# Interface edits in a nanobody designed against a DUF2185 protein

The target was a DUF2185 domain-containing protein from Gammaproteobacteria, and the sequence used may represent a single domain of it.

Target sequence: MHTHLYKKEDWPFDFSDDTLAVTTKYVMNGERPIVEVLHWDDGGWQFMCNSTNDSDDGMVICMGCIFEKFPWISRFKELKSGYLSFYEIESGEWVIQEIE

The site combined a largely nonpolar strand surface with acidic loops and a short helix. The binder was a 113-residue nanobody with three binding loops, CDR1 to CDR3.

Starting nanobody: EVQLVESGGGVVQPGGSLRLSCVASRIISRLLPMAWYRQTPGNQRDWLATIIGDDITKYADSVKGRFTVSRDNAKNTVYLQMNSLRPEDTALYYCRDRFNNYWGQGTLVTVSS

Co-folded model of the target and the binder:
């Protein structure tokens, strides 16, 4: 468990900020935006750029680390397990759908 | 492109055991999550177990204590050890690569007395 720069009262979710999430090295190094957020039926989270399918580009880190870099993900606090949200270019909106 | 192949299904009596295998066609990073699901006819696929890294595991309540997920990264393989099998465990069993969101073809487990 490591220390985060944000204050604990600013943590927006109802689970521990050491909950593991999947993302890509491109998201975390700032090269690619997050365009899809998944809240899996096992409780896991994923924050994907959808620009790579190479597993060597994948990362497992804590949700707190992702929130520290991208605090705007607080918008997904109501995203229920079994659902995803993706950024739809045509509408400029995040669309929610069930994970197949 | 990753392809996943499940094997190890078969017919077993209640109380018996089976070990399912899921072999990936390309190297899957051992850090990334792999999951097992099952499906009965006319129903959605139900999540059973997830492994992250070598030993971080999660289980659905219906299988806790009876099923164990593990992986052997040298063989690029994920396993599901199923013990104390019941007739309600009869289903088509799938593995899933969560990073790339791919499914395997499934392997059938039948538990009948």
């Amino acid at each position: 468990m490591h220390t985060h720069l944000y204050k604990k009262e600013d943590w927006p979710f109802d689970f521990s900020d050491d909950t593991l999430a999947v993302t890509t090295k491109y998201v975390m190094n700032g090269e690619r935006p997050i365009v899809e957020v998944l809240h899996w039926d096992d409780g896991g989270w994923q924050f994907m750029c959808n620009s790579t399918n190479d597993s060597d580009d994948g990362m497992v880190i804590c949700m707190g680390c992702i929130f520290e870099k991208f605090p705007w993900i607080s918008r997904f606090k109501e995203l229920k397990s079994g659902y995803l949200s993706f950024y739809e270019i045509e509408s400029g909106e995040w669309v929610i759908q069930e994970i197949e | 492109e990753v392809q996943l192949v499940e094997s190890g299904g078969g017919v077993v009596q209640p109380g018996g055991s089976l070990r399912l295998s899921c072999v990936a066609s390309r190297i899957i990073s051992r850090l990334l999550p792999m999951a097992w699901y099952r499906q009965t006819p006319g129903n959605q696929r139900d999540w059973l177990a997830t492994i992250i890294g070598d030993d971080i595991t999660k289980y659905a309540d219906s299988v806790k204590g009876r099923f164990t997920v593990s992986r052997d990264n040298a063989k690029n393989t994920v396993y599901l050890q199923m013990n104390s099998l019941r007739p309600e465990d009869t289903a088509l069993y799938y593995c899933r690569d969560r990073f790339n969101n791919y499914w395997g073809q499934g392997t059938l487990v039948t538990v009948s007395s």

The target's strands presented Leu20, Val22, Trp40, Gln46, Met48, Gly58 and Val60. Its Asp41, Asp42, Asn53 and Asp54 lay in loops, and Ser55 to Asp57 formed the helix. Numbering is sequential along each chain and follows no antibody scheme.

All structures and outcomes were computed rather than measured, and real binding may differ. Each mutant was compared with the parent sequence, meaning the best design up to that point.

## 1. Positions 58 and 99

Lysine 58 was changed to asparagine in CDR2, and phenylalanine 99 to tyrosine in CDR3. The lysine had hydrogen-bonded to the backbone of target Asp42, while the phenylalanine lay against target Val22, Thr24, Met48, Ser55 and Gly58. What these edits did to predicted binding was strengthen it, and both were carried forward.

Tyr99 kept most of that packing and added a backbone hydrogen bond to target Gln46, whereas Asn58 only grazed target Asp42. Binder Asn101 also settled against target Trp40. Neither edit could be credited alone.

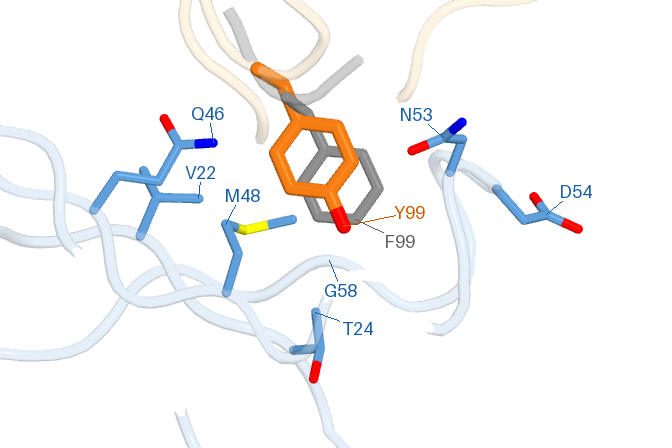
Phenylalanine 99 to tyrosine near target Val22, Gln46 and Met48, with the old side chain gray, the new one orange and target residues blue. Here and below, any dashes link polar atoms that lie close in one sampled model; some don't hold up in repeat predictions, and the text doesn't count them.

## 2. Position 101

Asparagine 101, which rested on target Trp40 from CDR3, was changed to isoleucine. This edit was predicted to render the binder far less sticky toward the target, and it was discarded.

No reliable bound arrangement emerged, so contacts could not explain the loss. A branched, nonpolar side chain may have disturbed the loop's shape.

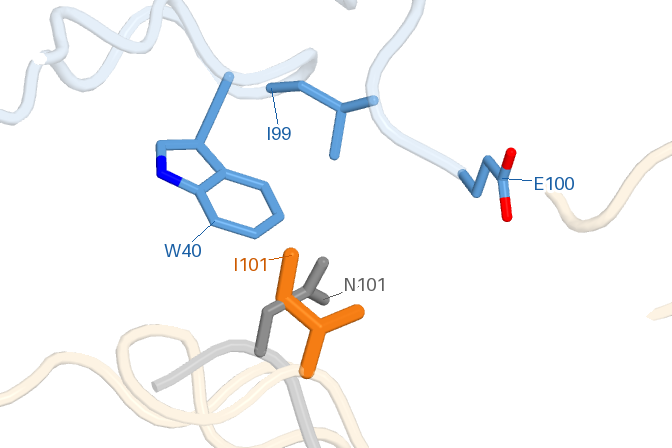
Asparagine 101 to isoleucine near target Trp40, Ile99 and Glu100.

## 3. Position 33

Proline 33 in CDR1, which touched only target Val22, was changed to tyrosine. With this edit, modelled binding came out stronger than for the parent sequence, and the tyrosine was retained.

Tyr33 still met target Val22 and also reached target Trp40 and Gln46. The larger aromatic side chain probably covered strand surface beyond the reach of proline.

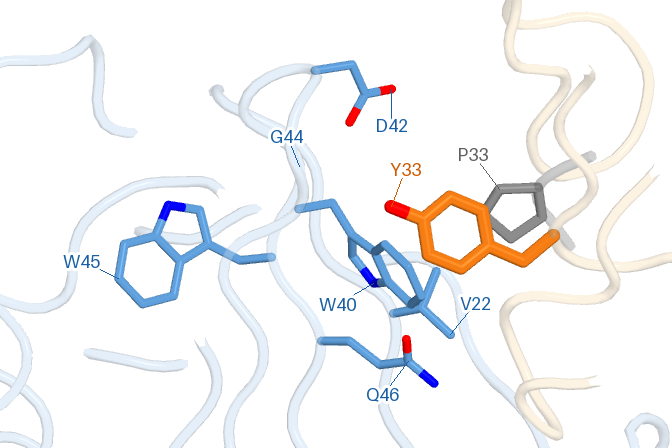
Proline 33 to tyrosine near target Val22, Trp40 and Gln46.

## 4. Positions 98 and 100

In CDR3, arginine 98 was changed to leucine and asparagine 100 to histidine. The arginine had lain against target Trp40, with salt bridges to target Asp41 and Asp42 and a backbone hydrogen bond to target Gln46. The asparagine had hydrogen-bonded to the backbone of target Asn53. The predicted effect was to weaken binding greatly, and the mutant was dropped.

The binder could not be placed with confidence, leaving the responsible edit unclear.

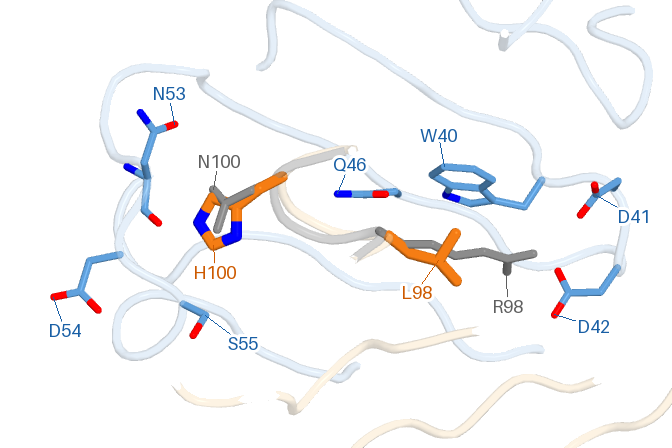
Arginine 98 to leucine and asparagine 100 to histidine, overlaid on the parent pose near target Trp40, Asp42 and Asn53.

## 5. Position 33

Tyrosine 33, which spanned target Val22, Trp40 and Gln46, was changed to valine. In the model, this rendered the binder less sticky toward the target, so tyrosine stayed.

Val33 reached only target Val22, as proline had. This suggested that nonpolar character was insufficient without the size to extend across the strands.

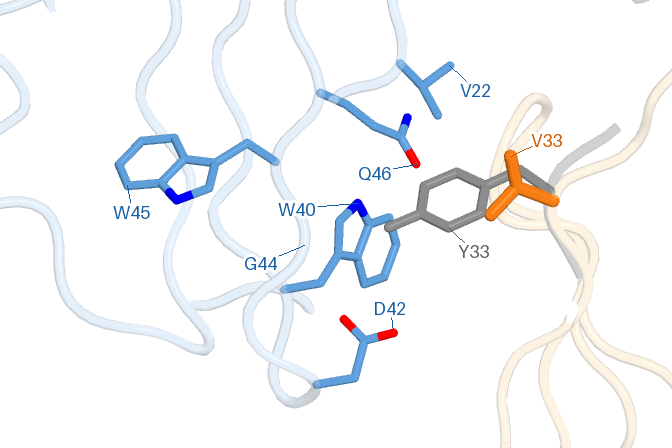
Tyrosine 33 to valine near target Val22, Trp40 and Gln46.

## 6. Positions 33 and 98

Tyrosine 33 was changed to arginine and arginine 98 to leucine. Both old residues had touched target Trp40, and Arg98 had paired with target Asp41 and Asp42. With these edits, predicted binding came out about equal to that of the parent sequence, which was kept.

Both new side chains contacted only target Trp40, while binder Asn101 and Trp103 gained contacts with target Trp40 and Glu100, respectively. The salt bridges therefore appeared dispensable, although opposing effects might have cancelled.

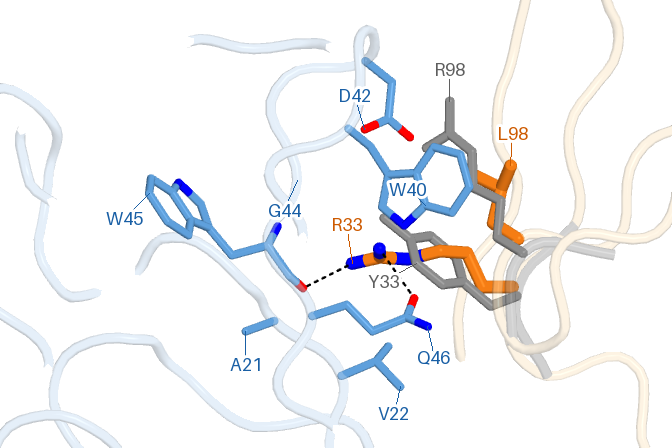
Tyrosine 33 to arginine and arginine 98 to leucine near target Val22, Trp40 and Asp42.

## 7. Positions 30 and 99

Arginine 30 in CDR1 was changed to aspartate, and tyrosine 99 to arginine. Arg30 had bonded through its backbone to target Ser55, and Tyr99 had covered a patch including target Val22 and Met48. What the pair did to computed binding was weaken it, and neither edit was kept.

Arg99 formed a salt bridge with target Asp57 but left target Met48 and Gln46, and binder Asn100 lost target Asn53. Lost aromatic packing may have been costly, as may placing Asp30 beside an acidic helix.

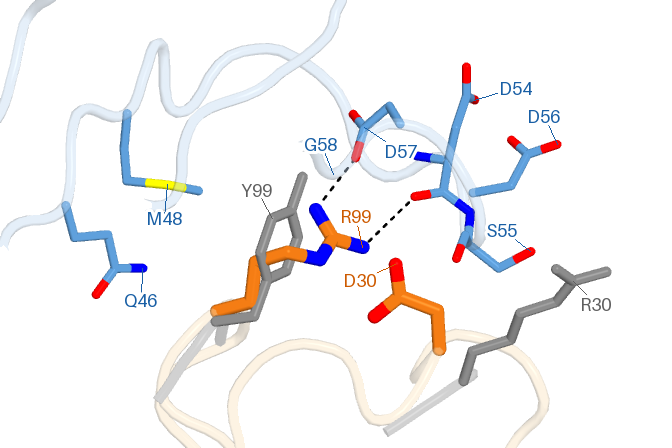
Tyrosine 99 to arginine and arginine 30 to aspartate near target Met48, Ser55 and Asp57.

## 8. Position 30

Arginine 30, with its backbone hydrogen bond to target Ser55, was changed to lysine. The binder was predicted to be no more or less sticky toward the target, and the parent sequence stood.

Lys30 preserved that bond and added contacts with target Asp56 and Gly58. These brought no evident benefit, consistent with a position that contributed mainly through its backbone.

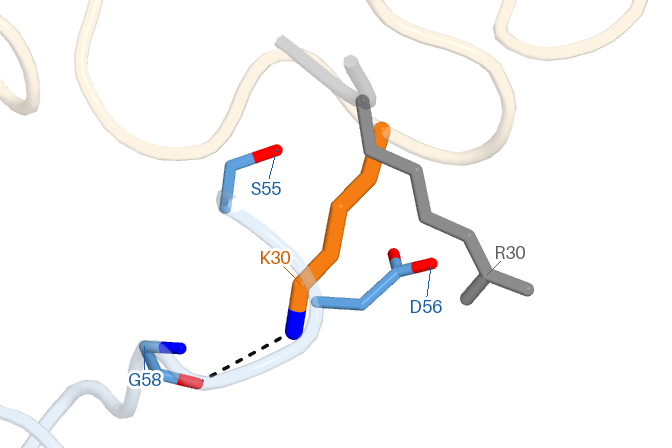
Arginine 30 to lysine near target Ser55, Asp56 and Gly58.

## 9. Positions 30 and 50

Arginine 30 was changed to asparagine, and threonine 50 in CDR2 to tryptophan. They had hydrogen-bonded to target Ser55 and Asp42, respectively. With these edits, modelled binding came out far weaker than for the parent sequence, and both were discarded.

Both bonds persisted, and Asn30 added one to target Asp56, but the binder's framework residues Tyr37 and Trp47 lost target Asp41. The bulky tryptophan may have pushed the acidic loop away, although its effect was not isolated.

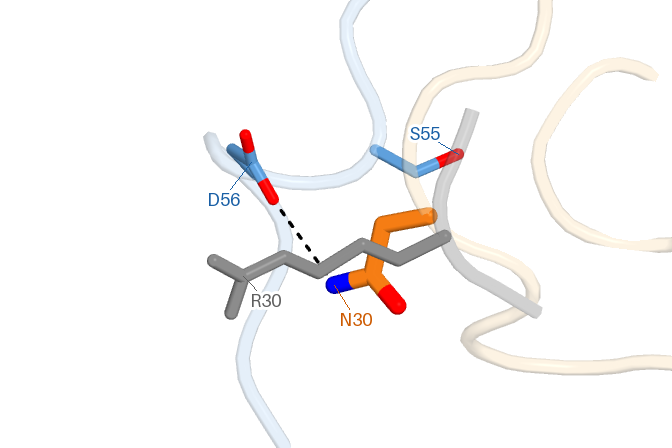
Arginine 30 to asparagine near target Ser55 and Asp56.

## 10. Positions 58 and 96

Asparagine 58, which brushed target Asp42, was changed to aspartate, and arginine 96, which lay on target Trp40 from CDR3, to proline. Their predicted effect was to weaken binding greatly, so the parent sequence remained.

Neither new residue held a stable contact with the target. Asp58 may have been repelled by the acidic loop, while proline may have distorted the base of CDR3.

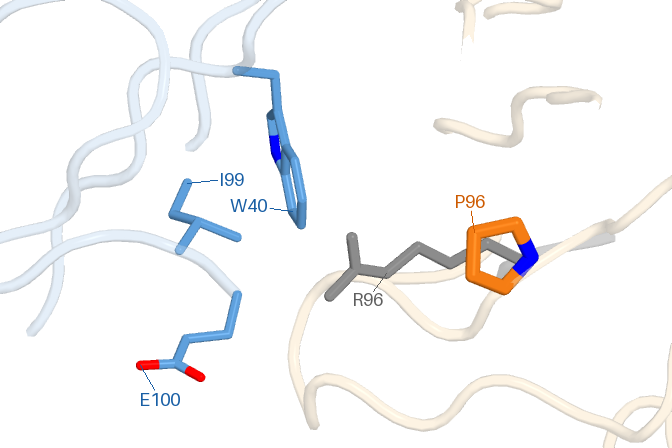
Arginine 96 to proline near target Trp40, Ile99 and Glu100.

## 11. Positions 33 and 99

Tyrosine 33 was changed to methionine and tyrosine 99 to phenylalanine. Both had contacted target Val22 and Gln46, and Tyr99 had also hydrogen-bonded to the backbone of target Asp54. In the prediction, these edits rendered the binder less sticky, and both tyrosines stayed.

Much of the nonpolar packing survived, but neither replacement engaged target Gln46, and the bond to target Asp54 disappeared. Binder Tyr37 and Asn100 also lost hydrogen bonds. A poorer polar fit was a plausible cause, with either edit potentially responsible.

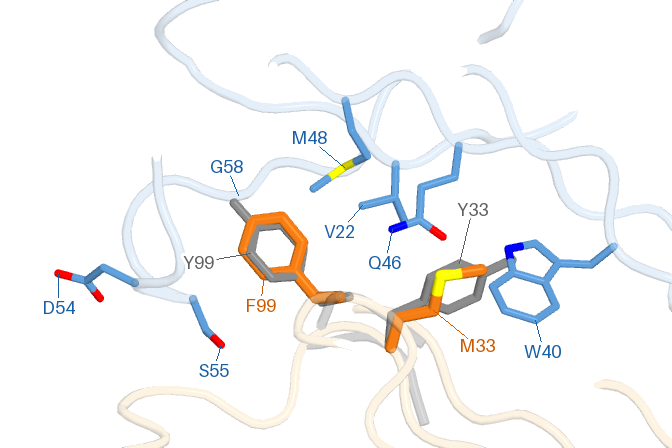
Tyrosine 99 to phenylalanine and tyrosine 33 to methionine near target Val22, Gln46 and Asp54.

## 12. Positions 50 and 96

Threonine 50, hydrogen-bonded to target Asp42, was changed to histidine, and arginine 96, resting on target Trp40, to threonine. With this pair, computed binding came out weaker than for the parent sequence, and the mutant was set aside.

His50 maintained the hydrogen bond, but Thr96 made no lasting contact, and binder Trp47 parted from target Asp41. Either lost reach at position 96 or crowding at position 50 could have accounted for the decline.

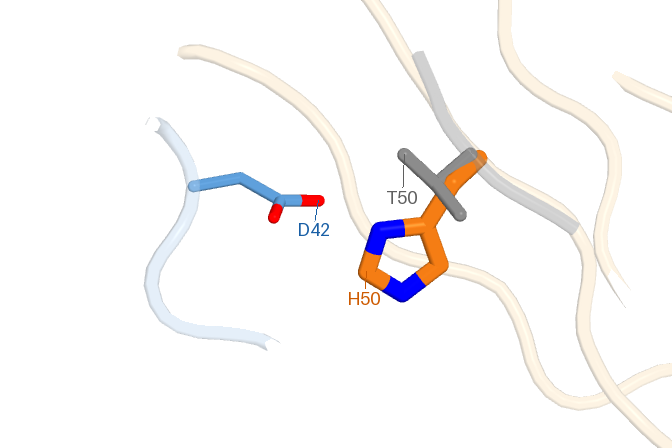
Threonine 50 to histidine beside target Asp42.

## 13. Positions 30 and 98

Arginine 30 and arginine 98 were each changed to glycine. The former had bonded to target Ser55, and the latter had engaged target Trp40, Asp41, Asp42 and Gln46. What these edits did to predicted binding was weaken it severely, and neither was retained.

The backbone hydrogen bonds survived, but position 98 lost its salt bridges and its packing against target Trp40. Since mutant 6 had tolerated losing those bridges, the missing packing or added loop flexibility seemed the likelier cause.

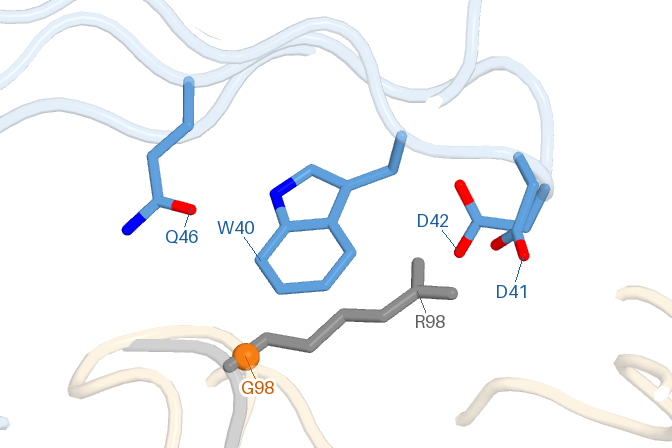
Arginine 98 to glycine near target Trp40, Asp41, Asp42 and Gln46.

## 14. Positions 29 and 30

In CDR1, serine 29 was changed to glycine and arginine 30 to proline. The serine had lightly touched target Ser55, to which the arginine's backbone was bonded. The modelled binder was rendered no more or less sticky, and the parent sequence was kept.

Gly29 remained peripheral, while Pro30 preserved the backbone bond and leaned on target Asp56. This again suggested that position 30 did not require arginine.

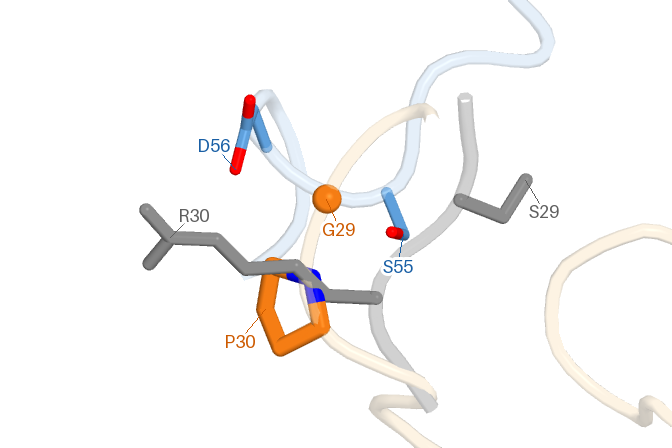
Arginine 30 to proline and serine 29 to glycine near target Ser55 and Asp56.

## 15. Positions 33 and 96

Tyrosine 33 was changed to tryptophan and arginine 96 to asparagine. Both had lain against target Trp40. With these edits, predicted binding came out about equal to that of the parent sequence, and they were not adopted.

Trp33 kept the tyrosine's contacts and extended to target Gly44, whereas Asn96 scarcely reached target Trp40. The larger ring appeared to fit and may have offset the shorter side chain at position 96.

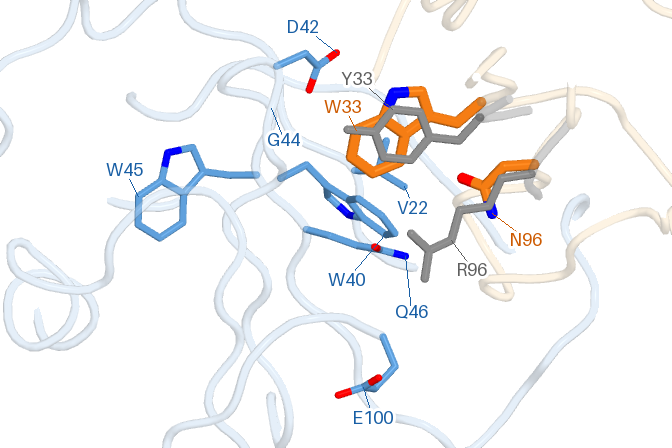
Tyrosine 33 to tryptophan and arginine 96 to asparagine near target Val22, Trp40 and Gly44.

## 16. Positions 29 and 33

Serine 29, at the edge of target Ser55, was changed to leucine, and tyrosine 33, on target Val22, Trp40 and Gln46, to arginine. Their computed effect was to weaken binding greatly, and both were rejected.

No dependable complex was obtained, so contacts offered no explanation. Arg33 had been tolerated alongside Leu98, suggesting either a poor fit for Leu29 or repulsion between the binder's Arg33 and Arg98.

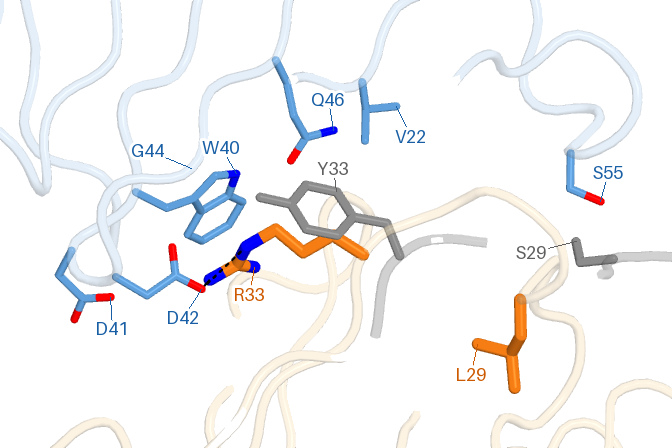
Tyrosine 33 to arginine and serine 29 to leucine near target Val22, Trp40 and Ser55.

## 17. Positions 58 and 98

Asparagine 58 was changed back to lysine, and arginine 98 to leucine. The asparagine had grazed target Asp42, while the arginine had touched target Trp40 and Gln46 and paired with target Asp41 and Asp42. These edits were predicted to render the binder stickier toward the target, and both were carried forward.

Lys58 formed a salt bridge with target Asp42 and a hydrogen bond to its backbone. Leu98 stayed against target Trp40, and binder Tyr33 gained a hydrogen bond to target Asp42. Lysine and leucine may have divided the arginine's charge-pairing and packing roles, although neither edit was tested alone.

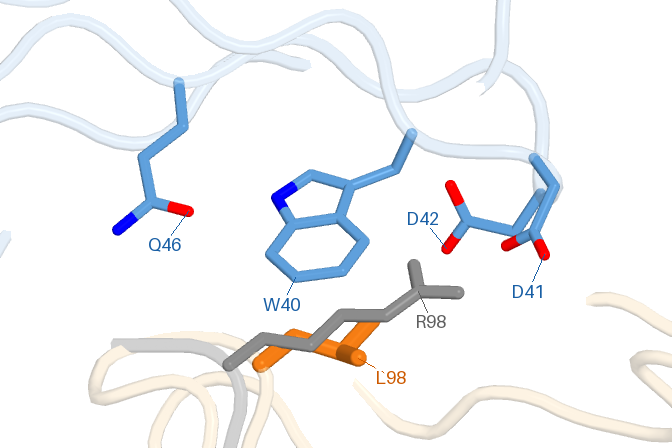
Arginine 98 to leucine near target Trp40, Asp41, Asp42 and Gln46.

## Resulting design and target preferences

Mutant 17 was the best design overall, with a confidently modelled interface and far better predicted binding than the starting nanobody. Its net edits were proline 33 to tyrosine, arginine 98 to leucine and phenylalanine 99 to tyrosine.

Final nanobody: EVQLVESGGGVVQPGGSLRLSCVASRIISRLLYMAWYRQTPGNQRDWLATIIGDDITKYADSVKGRFTVSRDNAKNTVYLQMNSLRPEDTALYYCRDLYNNYWGQGTLVTVSS

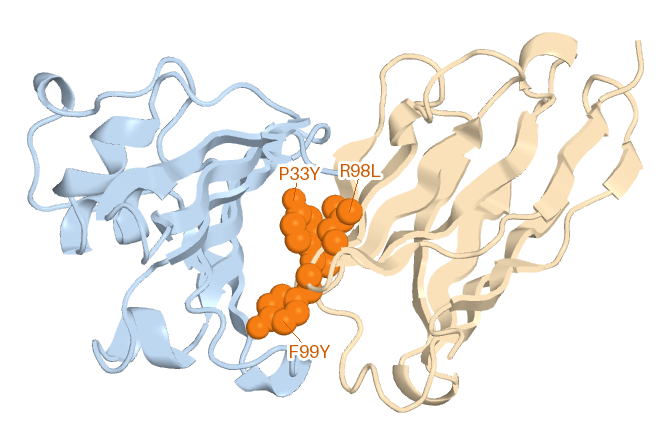
The final complex, with the target pale blue, the binder pale orange and side chains differing from the start as orange spheres.

The predictions favored aromatic side chains over the target's strands. Binder position 33 suited tyrosine, and possibly tryptophan, large enough to span target Val22 and Trp40. Position 99 suited tyrosine against target Val22 and Met48, although it was only edited in pairs. Target Trp40 was further covered by binder Arg96, Asn101 and either leucine or arginine at position 98.

At the target's acidic Asp41 and Asp42, the favored design kept the binder's framework Tyr37 and Trp47, a small hydrogen-bonding threonine at position 50 and a positive lysine at position 58. Binder Asn100 held the backbone of target Asn53, while position 30 bonded through its own backbone and tolerated lysine or proline.

The predictions most directly disfavored a small residue at binder position 33 and isoleucine at 101. With less certainty, because the edits were paired, they also argued against bulky rings at 50, aspartate at 30 or 58, proline or threonine at 96, glycine at 98, arginine at 99, histidine at 100 and leucine at 29.